# Nanobody design against a Parcubacteria response regulator

The target is a response regulator from the Parcubacteria group, or possibly one domain of it.

Target sequence: MRKILIIEDEQMLANMYRDKLEREGLEVLTAATSEEGFQKAKAEKPDAILLDIILQNTNGLSFLWKKQDDPDIASIPVIAFSNFEDPKVKREALTLGACAYLLKTSHTPKDIVSQLKSCMLPENNPNENNPNN

Starting nanobody: QVQLVQSGGGLVQAGGSLRLSCAASVRLSSMVHDGWYRQAPGKQRELVADIGFFGTKYYADSGKGRFTISRDNAKNTVYLQMNRLKPEDTAVYYCHALIFERGLEDAWGQGTQVTVSS

The target's site spans helices and loops. The helices carry a largely hydrophobic patch (L61, S62, W65, L96) and the charged K88, R91 and E92, while the loops supply I54, N59, F84 and D86. The starting binder meets the helices mainly with CDR2, helped by CDR1 and the framework, and the loops with CDR3.

Numbering runs sequentially along each chain, without an antibody scheme. All structures and changes in binding here are computed predictions, with nothing measured. Each step applies one or two swaps to the template, the best binder so far, and is judged against it.

## 1. Positions 33 and 53

Swapping H to Y at position 33 (CDR1) and F to S at position 53 (CDR2) gives a design that ranks better and becomes the template. H33 rests only against target K88. Y33 keeps that contact, extends to V89 and E92, and hydrogen-bonds to N59 and E92. Where F53 merely grazes the target, S53 hydrogen-bonds to N59 and makes a backbone hydrogen bond with E92.

Binder M31 gains contact with target N59, and binder F54 and T56 with E92, while framework Y37 and L47 let go of K88. The new polar contacts plausibly help, but neither swap can be credited alone.

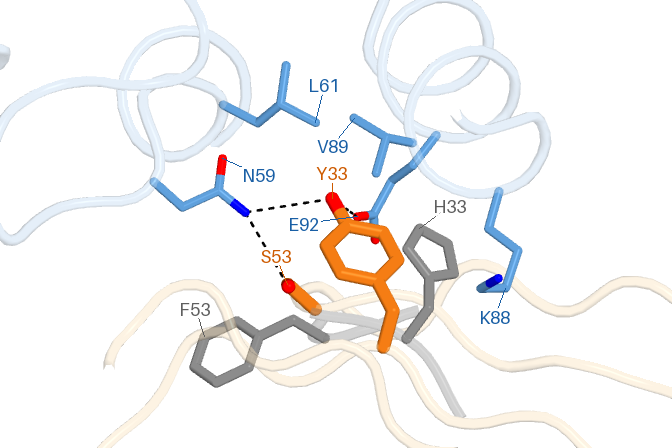
H to Y at position 33 and F to S at position 53, with old side chains gray, new ones orange, and target N59, K88, V89 and E92 blue. These views use one predicted model apiece and draw its polar contacts as dashes; only those that persist from model to model count as bonds in the text.

## 2. Positions 31 and 52

With M to N at position 31 (CDR1) and G to H at position 52 (CDR2), the design ranks far worse. In the template, M31 lies against target N59 and G52 just brushes E92. The variant cannot be placed reliably, so crowding by histidine and loss of methionine packing are only possibilities.

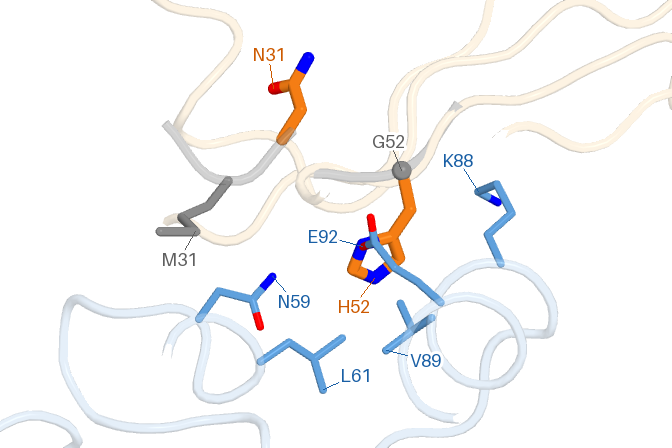
G to H at position 52 and M to N at position 31, overlaid on the template's pose near target N59 and E92.

## 3. Positions 54 and 58

A weaker binder is expected from F to Y at position 54 with Y to W at position 58, both in CDR2. Y54 keeps the phenylalanine's contacts with target L61, S62, W65 and E92 and adds a hydrogen bond to the S62 backbone. W58 leans on target R91 as Y58 does. These contacts do not explain the decline.

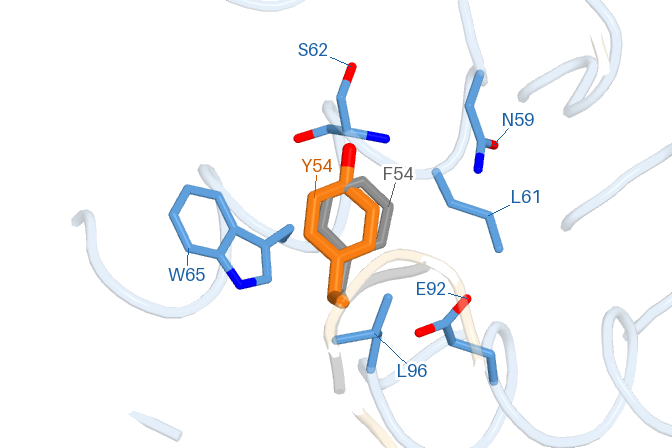
F to Y at position 54, beside target L61, S62, W65 and E92.

## 4. Position 52

On its own, G to F at position 52 ranks worse. Glycine hardly reaches target E92, whereas the ring contacts L61, K88, V89 and E92, and the binder shifts. Its Y33 trades packing on V89 and a hydrogen bond to E92 for contacts with target D86, its Y37 regains K88, and its M31 leaves N59. The added bulk seems to disturb a better arrangement.

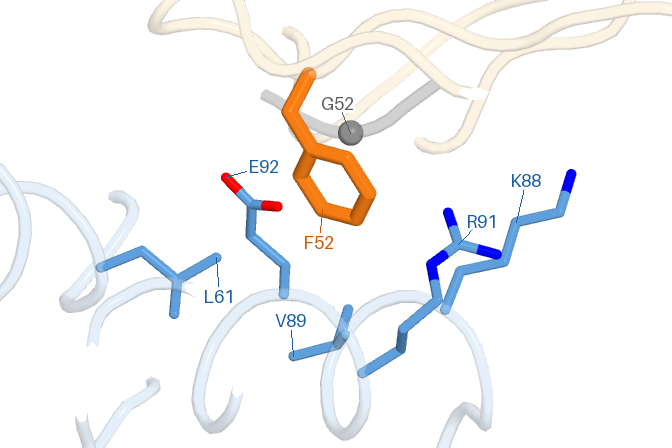
G to F at position 52, among target L61, K88, V89 and E92.

## 5. Position 54

The swap of F to W at position 54 is expected to give a far weaker binder. F54 sits against target L61, S62, W65 and E92, but with tryptophan no dependable complex emerges. The larger ring may not fit this patch, despite its suitable hydrophobic character.

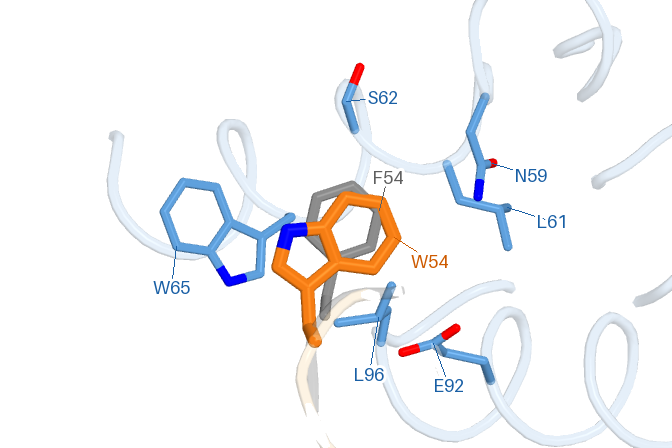
F to W at position 54, with target L61, S62, W65 and L96.

## 6. Positions 58 and 98

Combining Y to I at position 58 with L to N at position 98 (CDR3) ranks worse. I58 scarcely reaches target R91, which Y58 packs against, and N98 replaces leucine's packing on target D86 with a hydrogen bond. An aromatic face suits arginine, so losing it may be the cost, though the swaps are not separated.

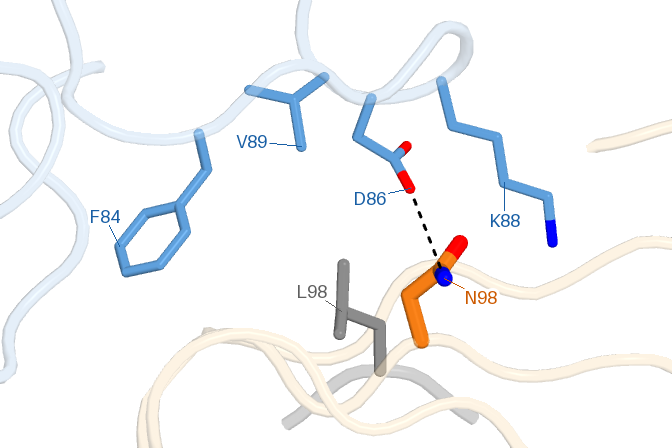
L to N at position 98, near target F84, D86 and K88.

## 7. Positions 98 and 104

The design ranks about the same after L to I at position 98 and L to N at position 104, both in CDR3. I98 keeps target D86 and adds F84 and K88, while N104 keeps F84 and adds target I54. Binder F54 also reaches target L96. The wider contact brings no clear predicted benefit, and neither swap is carried forward.

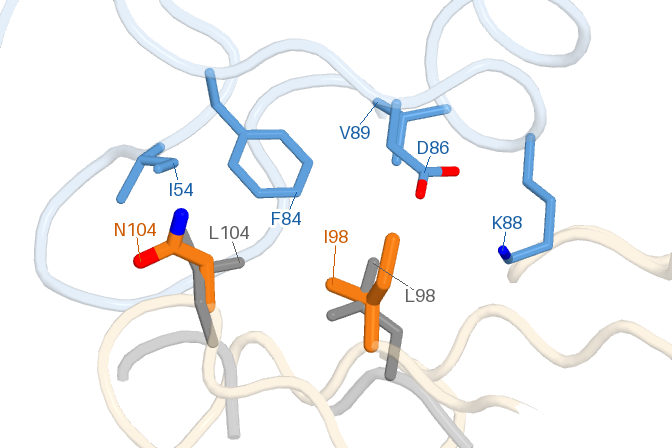
L to I at position 98 and L to N at position 104, with target I54, F84, D86 and K88.

## 8. Positions 52 and 55

Together, G to R at position 52 and G to E at position 55 rank far worse. Both CDR2 glycines lightly touch target E92, and the variant has no trustworthy placement. Long side chains may crowd the loop or restrict its backbone, and E55 could repel the target's glutamate.

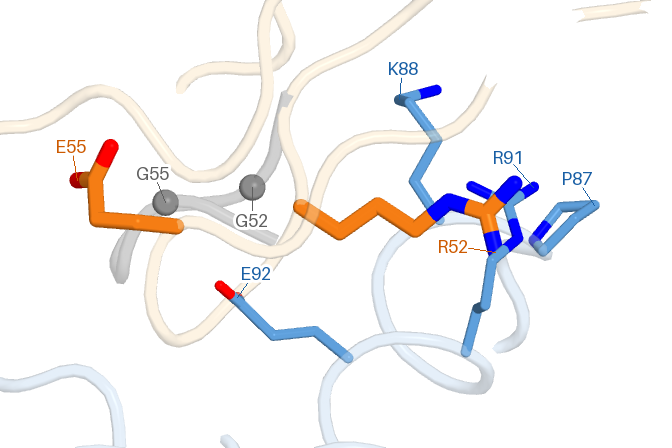
G to R at position 52 and G to E at position 55, overlaid on the template's pose near target K88, R91 and E92.

## 9. Positions 53 and 54

A much weaker binder is expected from S to G at position 53 with F to Y at position 54. Template S53 hydrogen-bonds to target N59 and F54 covers the hydrophobic patch, but the variant's contacts are uncertain. Since Y54 still docks in step 3, suspicion falls partly on glycine, which removes a hydroxyl and may loosen the loop.

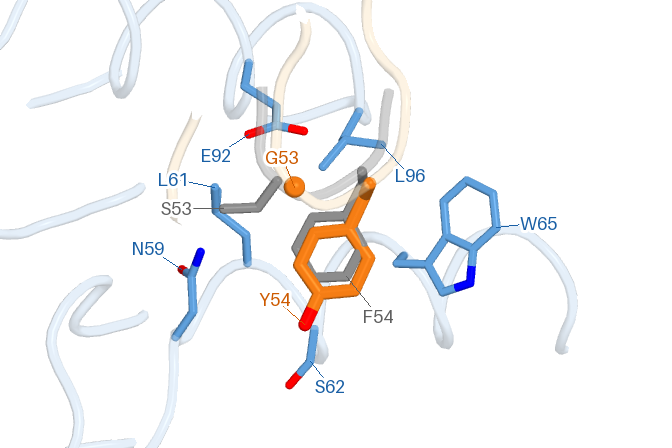
F to Y at position 54 and S to G at position 53, beside target N59, W65 and E92.

## 10. Positions 52 and 98

Pairing G to E at position 52 with L to Y at position 98 ranks far worse. G52 lies close to target E92 and L98 rests on D86, while their replacements yield no reliable model. An acid beside E92 could be unfavorable, as could extra bulk at either position.

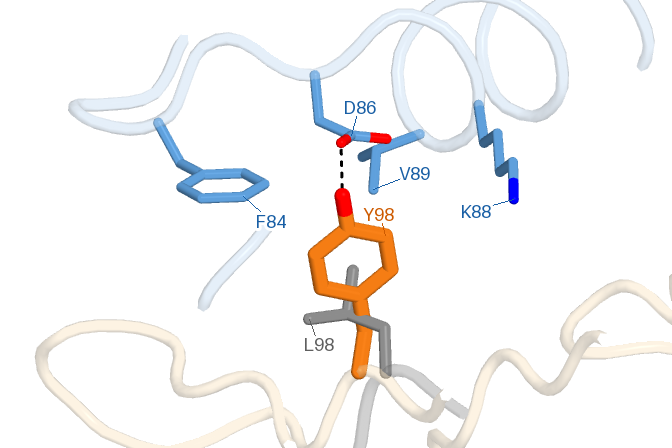
L to Y at position 98, near target F84, D86 and K88.

## 11. Positions 33 and 34

The design with Y to L at position 33 and D to R at position 34, both in CDR1, ranks far worse. Its binding mode is unresolved. Leucine cannot reproduce the tyrosine's hydrogen bonds to target N59 and E92, and arginine puts a positive charge where D34 skims target K88. Either might contribute.

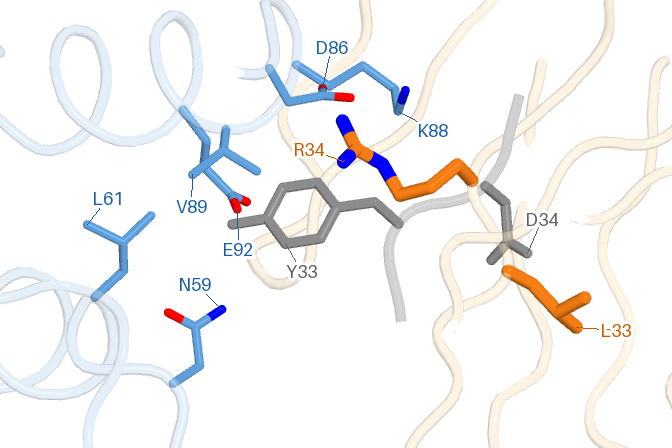
Y to L at position 33 and D to R at position 34, overlaid on the template's pose near target N59, K88 and E92.

## 12. Position 33

Taken alone, Y to R at position 33 is expected to make a far weaker binder. No convincing pose results. Arginine could in principle pair with target E92, but it probably fails to replace the ring's packing on K88 and V89, and K88 may repel it.

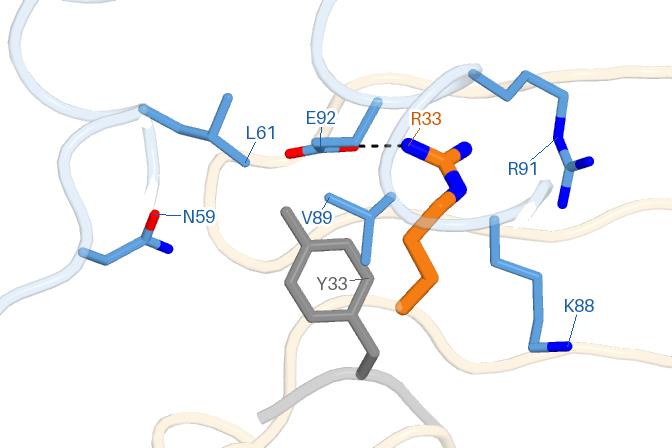
Y to R at position 33, among target N59, K88, V89 and E92.

## 13. Positions 54 and 56

Swapping F to T at position 54 and T to I at position 56 (CDR2) ranks far worse. The new contacts cannot be read with confidence. Threonine is probably too small to cover target L61 and W65 as F54 does. Binder T56 touches target E92 and T95 and hydrogen-bonds to E92, a bond the isoleucine side chain cannot make.

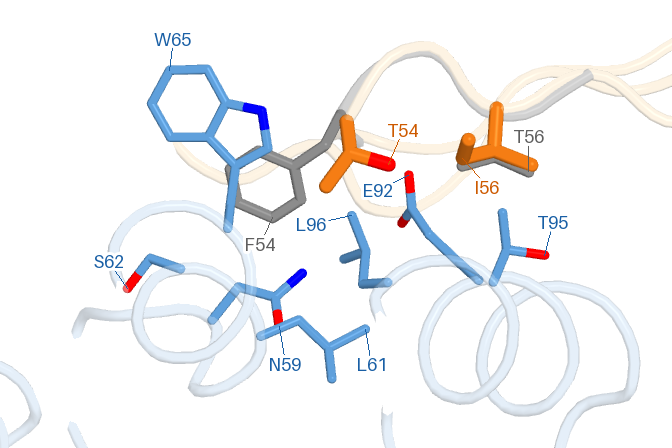
F to T at position 54 and T to I at position 56, overlaid on the template's pose near target L61, W65, E92 and T95.

## 14. Positions 58 and 100

After Y to Q at position 58 and F to V at position 100 (CDR3), the design is expected to be a much weaker binder. It gives up one ring against target R91 and another against N59, F84 and V89, and has no well-defined pose. Lost packing is a plausible cause, but each swap's share is unknown.

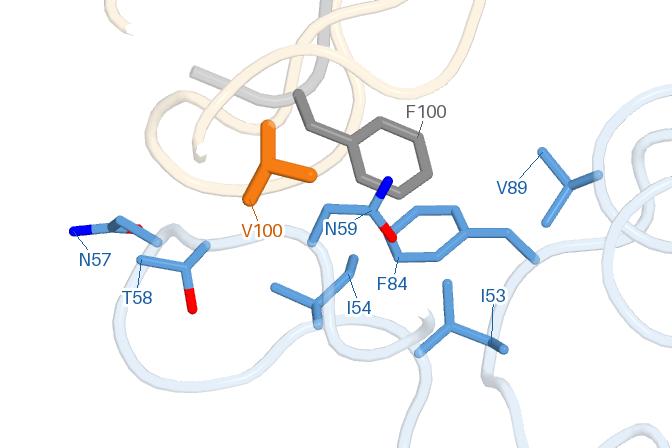
F to V at position 100, with target I54, N59, F84 and V89.

## 15. Positions 53 and 104

With S to R at position 53 and L to I at position 104, the variant ranks far worse. In the template, S53 bonds to target N59 and E92, and L104 touches F84. Replacing a small serine with arginine looks the more disruptive change, though there is no dependable structure to support this.

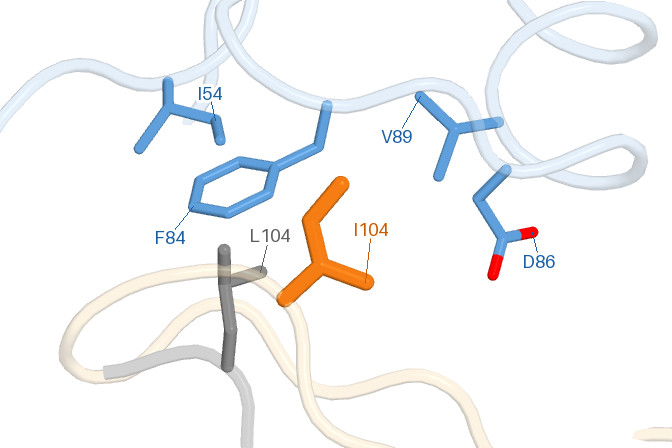
L to I at position 104, near target I54, F84 and D86.

## 16. Positions 100 and 104

The pair F to I at position 100 and L to V at position 104 ranks better, and both enter the template. F100 contacts target N59, F84 and V89, whereas I100 keeps only F84. V104 stays on F84 like the leucine, and binder F54 gains target L96. Smaller hydrophobic side chains may let the binder settle more comfortably, but the contacts do not clearly explain the gain.

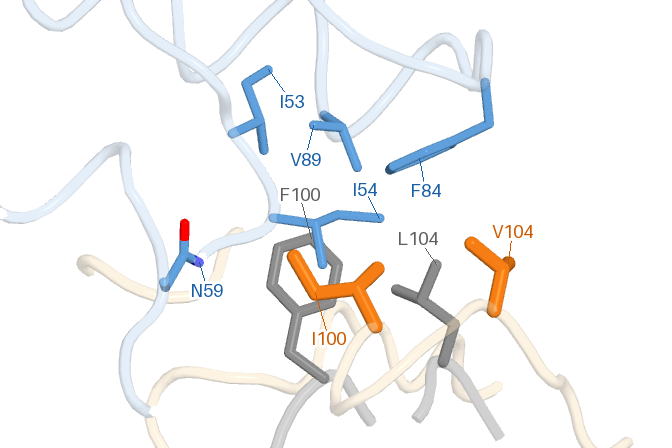
F to I at position 100 and L to V at position 104, with target N59, F84 and V89.

## 17. Position 32

A stronger binder is expected from V to F at position 32 (CDR1), and the swap is kept. V32 has no consistent contact, while F32 reaches target I53, I54, N59, F84 and V89. The ring probably helps by covering this mostly hydrophobic surface, part of which F100 occupies before step 16.

Nearby, binder M31 exchanges packing on target N59 for a backbone hydrogen bond. Binder Y33 loses its hydrogen bonds to N59 and E92, and instead packs against and bonds to target D86.

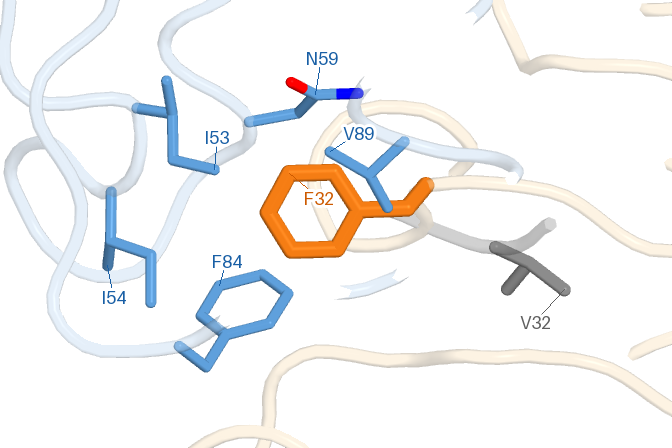
V to F at position 32, among target I53, I54, N59, F84 and V89.

## The resulting design

The best design comes from step 17 and ranks far better than the start, with a confidently predicted interface. It carries Y33 and S53 from step 1, I100 and V104 from step 16, and F32.

Final sequence: QVQLVQSGGGLVQAGGSLRLSCAASVRLSSMFYDGWYRQAPGKQRELVADIGSFGTKYYADSGKGRFTISRDNAKNTVYLQMNRLKPEDTAVYYCHALIIERGVEDAWGQGTQVTVSS

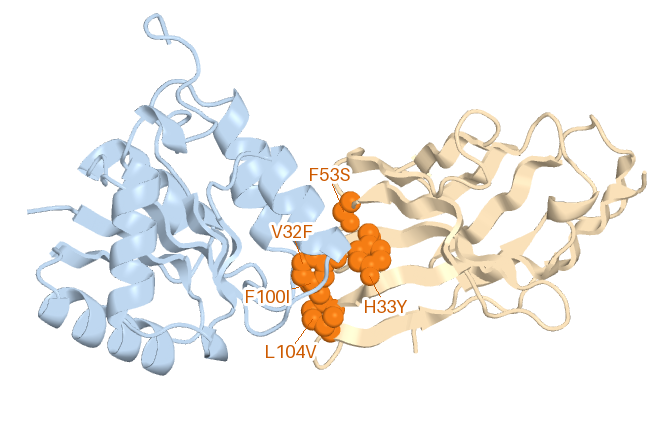
The whole final complex, with the target pale blue, the binder pale orange and side chains that differ from the start as orange spheres.

## What this target wants

The predictions favor a binder with phenylalanine on each hydrophobic patch: F32 against target I53, I54, F84 and V89, and F54 against L61, W65 and L96. Tyrosines suit the charged stretch, with binder Y33 on D86, K88 and V89, and binder Y58 on R91.

Small CDR2 residues appear to suit target E92, which forms backbone hydrogen bonds with binder S53 through T56 and also bonds to the T56 side chain. In the final model, binder D50 forms salt bridges with target K88 and R91, and framework Y37 and L47 contact K88, though no step tests these positions. In CDR3, moderate aliphatic side chains are favored: L98 on target D86, I100 now on N57 to N59, and V104 on F84.

The predictions argue against replacing binder G52, putting tryptophan at position 54 or putting arginine at position 33. Other replacements of F54, S53 and Y58 also fare poorly, though they occur only in paired swaps. An extra contact or hydrogen bond does not by itself predict a stronger binder, and added bulk is favored where it appears to fill open hydrophobic surface without displacing the binder.